Researcher: The binder covers a mostly helical surface of the HPt domain-containing protein from Arthrobacter sp. RIT-PI-e, where nonpolar side chains lie among charged ones. It is a nanobody, numbered sequentially along its chain.

The target is MAAPLLDRRVLEDMERDFPDSMVVARFADDFCATLQGKLDRLGAALGGSDRVDAHDAVLSLTSSAAMVGAQRLSQTARATERQIAAGDLEAAARSLALLCGCGIETRQELQRTYLTHH

The starting binder is QVQLQESGGGLVQAGGSLRLSCAASGRTSDIALMGWFRQAPGKEREFVAAVELGEGSTYYADSVKGRFTISRDNAKNTVFLQMNSLKPEDTAVYYCAGVAVVLRGGGFTKSTYWGKGTQVTVSS

Modelled complex:
Amino acid sequence: MAAPLLDRRVLEDMERDFPDSMVVARFADDFCATLQGKLDRLGAALGGSDRVDAHDAVLSLTSSAAMVGAQRLSQTARATERQIAAGDLEAAARSLALLCGCGIETRQELQRTYLTHH
Amino acid sequence: QVQLQESGGGLVQAGGSLRLSCAASGRTSDIALMGWFRQAPGKEREFVAAVELGEGSTYYADSVKGRFTISRDNAKNTVFLQMNSLKPEDTAVYYCAGVAVVLRGGGFTKSTYWGKGTQVTVSS
């Protein structure tokens, strides 16, 4: 059922658009370095019942995950987004542990497979 | 369909400044990254700068760091490239690019959109 952690084709295809540059590696590295902050922001917003900030935080996470090909994380974040949009902040908060775990696995996969040679 | 329109190119003396703009129109909701590339005659197109439209992270080629600044408007449909301390080596056609990554069913689809370019000429 679970999507793959990483669709490697996204970053590989971006390298074709950004030749002769470390830009794609910097996108991936920036994602790994900021991921915990994005998850913390979402958690704080849900804990404070701040629906507007929770929605903005989960959209930021979804978009950032997509840019690095983090398919499972992006799908999980989109499901959480739908819960927030429907006003079901309790369901979104219950999903947070799954989202955080997926984020850790995604960062590790990026570090293992893509970032080791940049 | 996404259309990108550059403006702000022109002729300037070395040491001068120019500001490029790129406006995105059409189905822009999935664009996550916008940026600039340039191509001088007889050379390959090279990356200049990019900005993420969500969180605003910026990226620069080493050759322009400290001289060029990329930014975006609050609506995130327009990006700007402020080019300071221009050198003759910056002479090129500057192209705006937008990258969309859309998750569908079982995977991502990436699309890259390009503008038609605007000429920047830096005289010595």

Modeller: All structures and outcomes here are predicted by a model, and real binding may differ.

Researcher: Does V101→P, in the binder's CDR3, impair binding?

Modeller: Yes, predicted binding is impaired. Valine rests against the target's V10, A66 and M67. Proline trades V10 for S63, and the binder's F108 loses target A70, so the rigid ring may shift the loop.

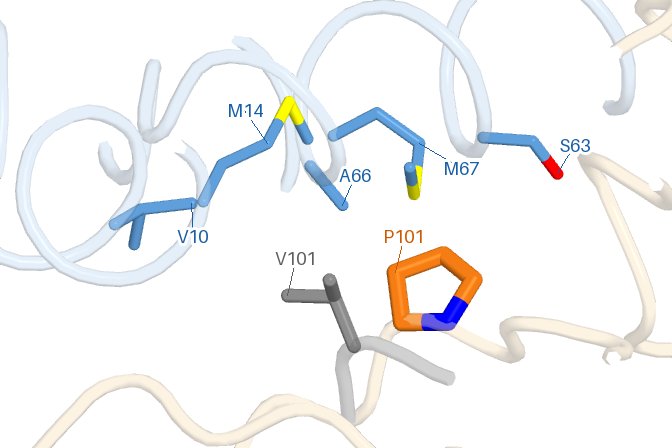
V101→P near target V10, S63, A66 and M67, with the old side chain gray, the new one orange and target residues blue. Only one of the repeated predictions is pictured each time, with dashes for its possible hydrogen bonds; the text follows the consensus of the predictions, so the two can differ.

Researcher: How does F108→W, also in CDR3, change affinity?

Modeller: The prediction lowers it. Phenylalanine fits among the target's V10, A66, G69, A70, Q71 and S74. With tryptophan the binder cannot be placed reliably, perhaps because the larger ring lacks room.

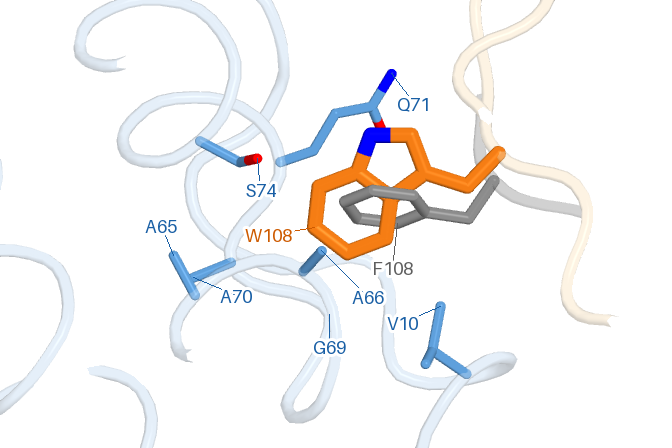
F108→W near target V10, A66, G69 and Q71.

Researcher: Does Y59→I, in CDR2, sacrifice binding strength?

Modeller: No, predicted strength is about the same, and the start remains the incumbent. Isoleucine keeps tyrosine's contacts with target R26 and F27 but drops its hydrogen bond to D30. New contacts elsewhere, such as binder A50 against target F27, may compensate.

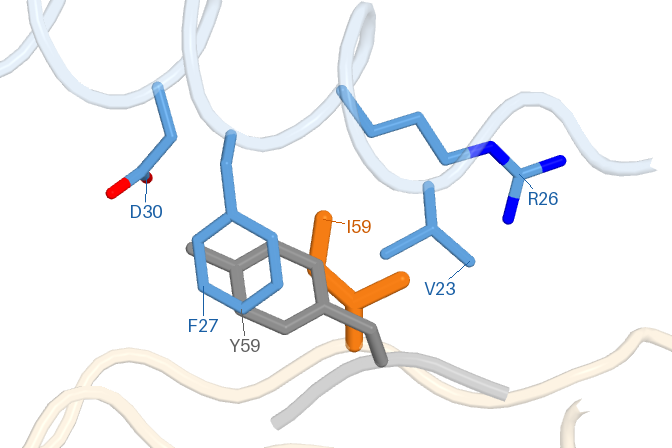
Y59→I near target R26, F27 and D30.

Researcher: Is binding tighter, looser or the same with A32→H, in CDR1?

Modeller: Tighter, as modelled, and this design becomes the incumbent. Alanine meets only target M67. Histidine keeps that contact and reaches S63, hydrogen-bonding to it, which plausibly explains the gain. The binder's F108 also gains a backbone hydrogen bond to target D7.

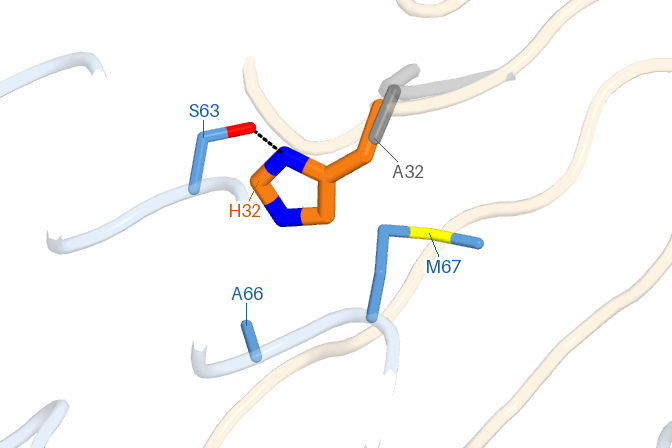
A32→H near target S63 and M67.

Researcher: Does T112→V, in CDR3, raise, lower or preserve binding?

Modeller: It is expected to lower it. Threonine's hydroxyl hydrogen-bonds to target D17. Valine has a similar shape and still touches D17, but offers the carboxylate no partner, the likely cost.

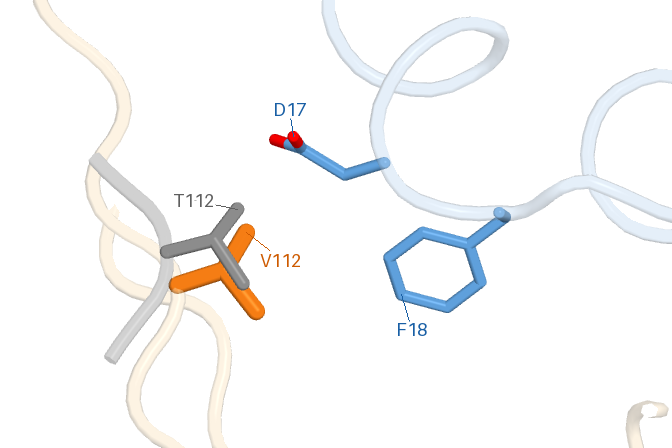
T112→V near target D17 and F18.

Researcher: Does the L103→G design, changed in CDR3, hold on more tightly?

Modeller: Seemingly not; its predicted grip loosens. Leucine lies against target Q71 and Q75, while glycine makes no lasting contact and may leave the loop too flexible.

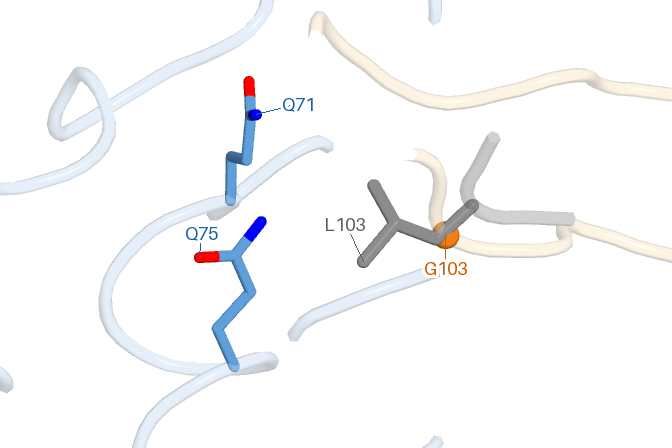
L103→G near target Q71 and Q75.

Researcher: Does H32→Y impair binding?

Modeller: Yes, severely, in the prediction. Histidine fits against target S63 and M67, but tyrosine leaves the binding arrangement uncertain. Its longer side chain may be too large there.

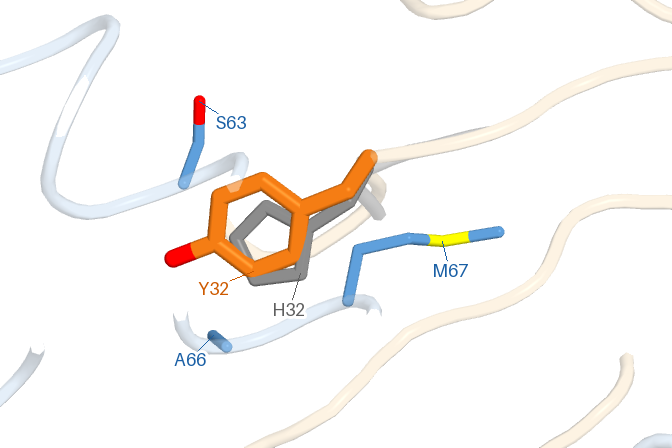
H32→Y near target S63, A66 and M67.

Researcher: What does G107→F, in CDR3, do to affinity?

Modeller: Computed affinity falls. Glycine only grazes target D7, R9 and Q71, and phenylalanine merely brushes the last two. The neighbouring F108 loses its backbone hydrogen bond to D7, suggesting that glycine permits a useful loop shape.

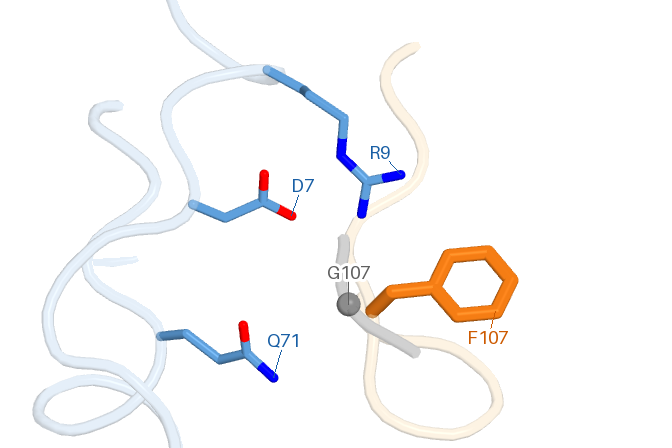
G107→F near target D7, R9 and Q71.

Researcher: Does Y59→K give up binding strength?

Modeller: Yes, a great deal, as predicted. Lysine replaces the hydrogen bond to target D30 with a salt bridge and still touches F27, while binder Y60 loses its backbone hydrogen bond to target R26. Since isoleucine is tolerated, the trouble may be a positive charge beside R26 and the nonpolar F27.

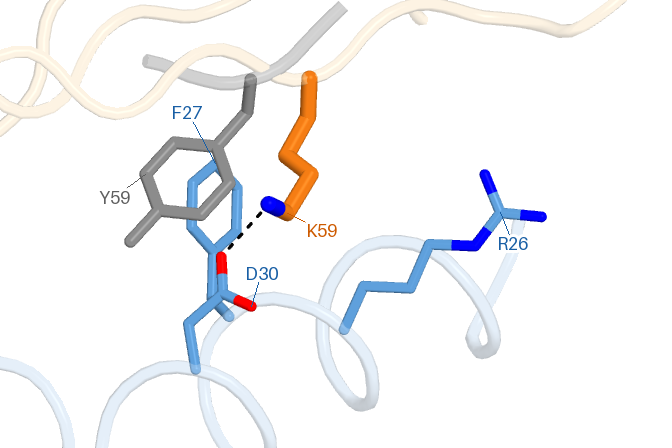
Y59→K near target R26, F27 and D30.

Researcher: What is the verdict on L33→P, in CDR1?

Modeller: Looser, according to the model. In the incumbent, leucine spans target F27 and M67. Proline reaches only M67, probably leaving this hydrophobic patch less well covered.

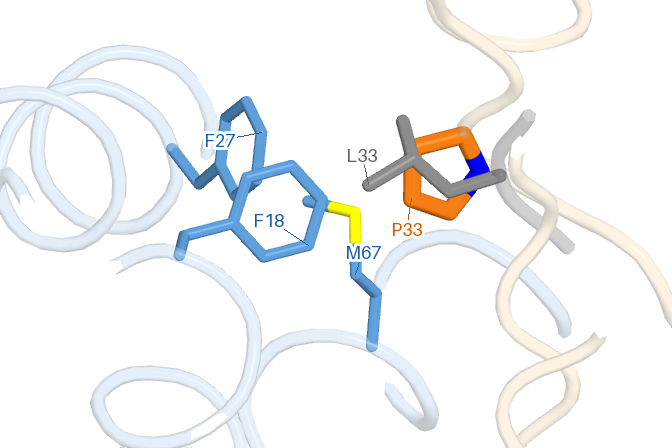
L33→P near target F27 and M67.

Researcher: Does K110→L, in CDR3, raise, lower or preserve binding?

Modeller: It lowers predicted binding sharply. Lysine lies along target M14 and forms salt bridges with D13 and D17. Leucine cannot pair with those acids, which may be why no dependable arrangement emerges.

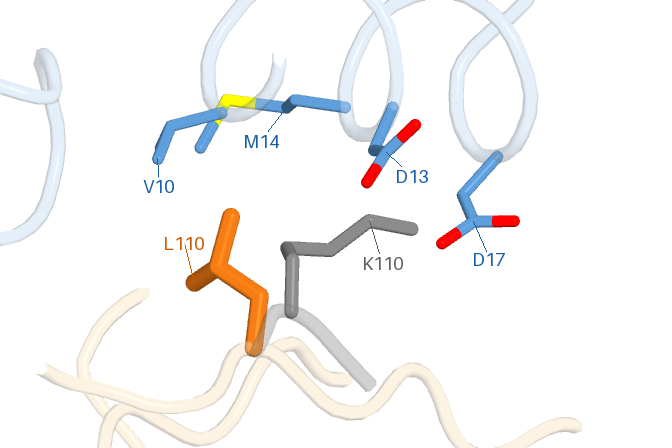
K110→L near target D13, M14 and D17.

Researcher: Does the F108→M design grip more tightly?

Modeller: Seemingly yes, by a large predicted margin, and it becomes the incumbent. Methionine retains the contacts with target V10, A66, G69, A70 and Q71 and the backbone hydrogen bond to D7, and now nestles against D7 too. The binder's H32 also reaches target A66. A flexible, nonpolar chain probably fits this hollow better than a rigid ring.

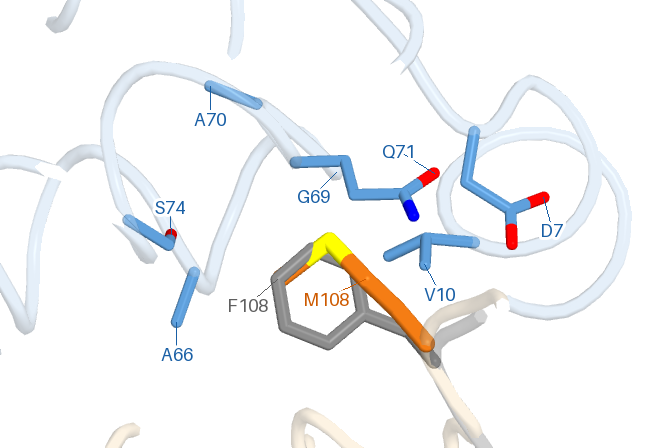
F108→M near target D7, V10, A66 and Q71.

Researcher: Does M108→Y impair binding?

Modeller: Yes, predicted binding suffers greatly. Tyrosine gives up target A66, G69, A70 and Q71, turning instead to R9, V10 and D13. Its hydrogen bonds to D13 and the R9 backbone apparently cannot make up for leaving the hollow.

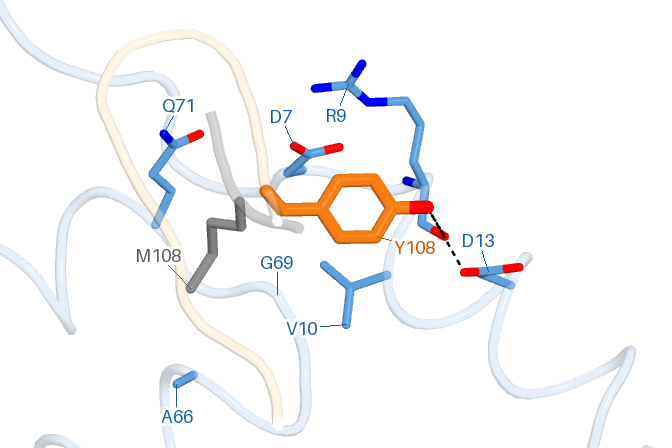
M108→Y near target R9, V10, D13 and A66.

Researcher: How does E55→D, in CDR2, change affinity?

Modeller: It raises predicted affinity, making this design the incumbent. Glutamate now pairs with target R41 and hydrogen-bonds to S60. The shorter aspartate forms a salt bridge with K38 instead, and binder Y60 has its backbone hydrogen bond to target R26 restored. These changes may outweigh aspartate's closeness to the like-charged target D30.

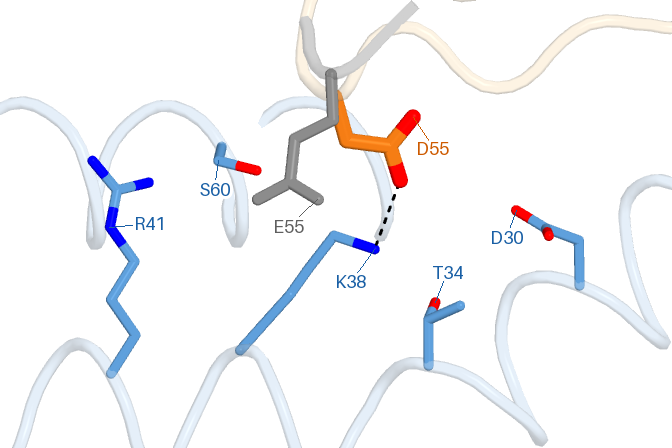
E55→D near target D30, K38, R41 and S60.

Researcher: Does K110→R sacrifice binding strength?

Modeller: Yes, modelled strength drops steeply. Arginine keeps the contacts with target V10, D13 and M14 and the salt bridge to D17, but swaps the D13 salt bridge for a hydrogen bond to that residue's backbone. Charge alone seems insufficient, though the contacts hardly explain so large a loss.

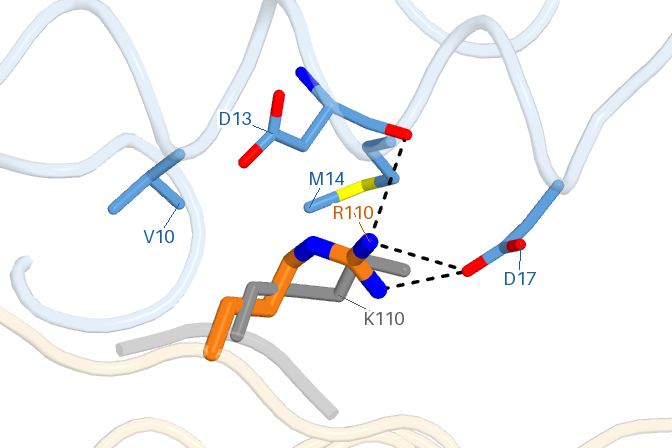
K110→R near target D13, M14 and D17.

Researcher: Is V101→E tighter, looser or the same?

Modeller: Much looser, by prediction. Valine sits against target V10 and A66, whereas with glutamate the model cannot settle on a placement. Burying a charge against those nonpolar residues is probably costly.

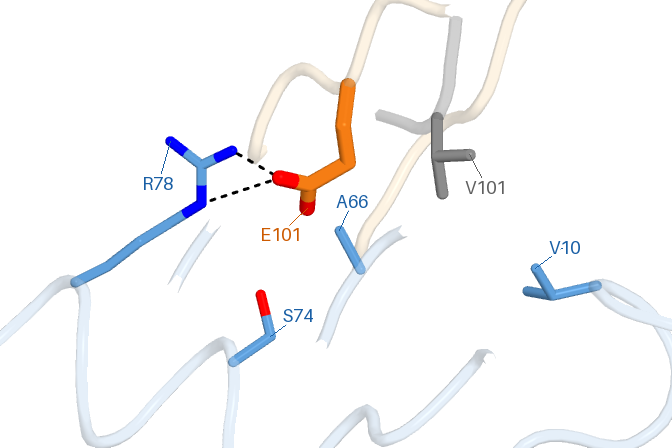
V101→E near target V10 and A66.

Researcher: Does L103→Q raise, lower or preserve binding?

Modeller: It roughly preserves predicted binding, so the incumbent stays. Leucine now leans on target S74, Q75 and R78, which glutamine only skims. Given the loss with glycine, having a side chain may matter more here than close contact.

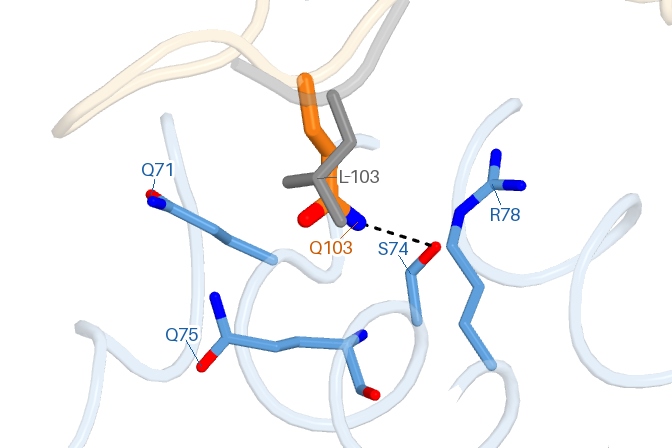
L103→Q near target S74, Q75 and R78.

Researcher: Which design comes out best overall?

Modeller: The one carrying A32→H/E55→D/F108→M, predicted to bind far better than the start, with a confidently modelled interface.

Its sequence is QVQLQESGGGLVQAGGSLRLSCAASGRTSDIHLMGWFRQAPGKEREFVAAVELGDGSTYYADSVKGRFTISRDNAKNTVFLQMNSLKPEDTAVYYCAGVAVVLRGGGMTKSTYWGKGTQVTVSS

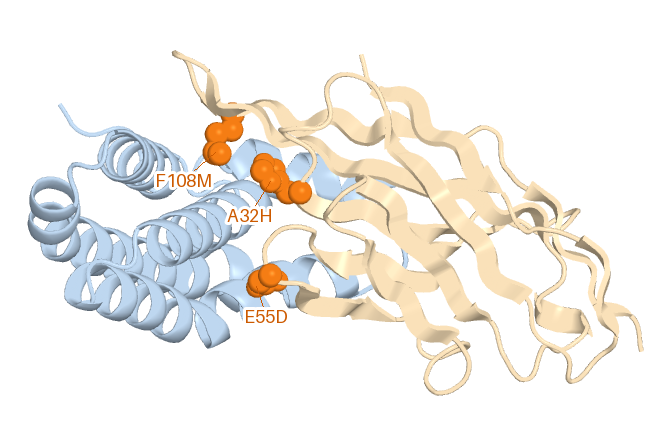
The final complex, with the target pale blue, the binder pale orange and side chains that differ from the start as orange spheres.

Researcher: What does this target want from a binder?

Modeller: The predictions favor nonpolar side chains of modest size around the target's V10, A66 and M67: valine at binder position 101, flexible methionine at 108, and leucine at 33 reaching across to target F27. The binder's framework F37 and F47 cover target F18, though no replacement tests them.

Among polar contacts, they favor histidine at 32 for target S63, aspartate at 55 for K38, lysine specifically at 110 for D13 and D17, and threonine's hydroxyl at 112 for D17. Position 59 accepts tyrosine or isoleucine, position 103 accepts leucine or glutamine, and glycine suits 107.

They disfavor large aromatics at 32, 107 and 108, proline at 33 and 101, glycine at 103, and charge beside nonpolar target residues, as with lysine at 59 or glutamate at 101, even where a salt bridge can form.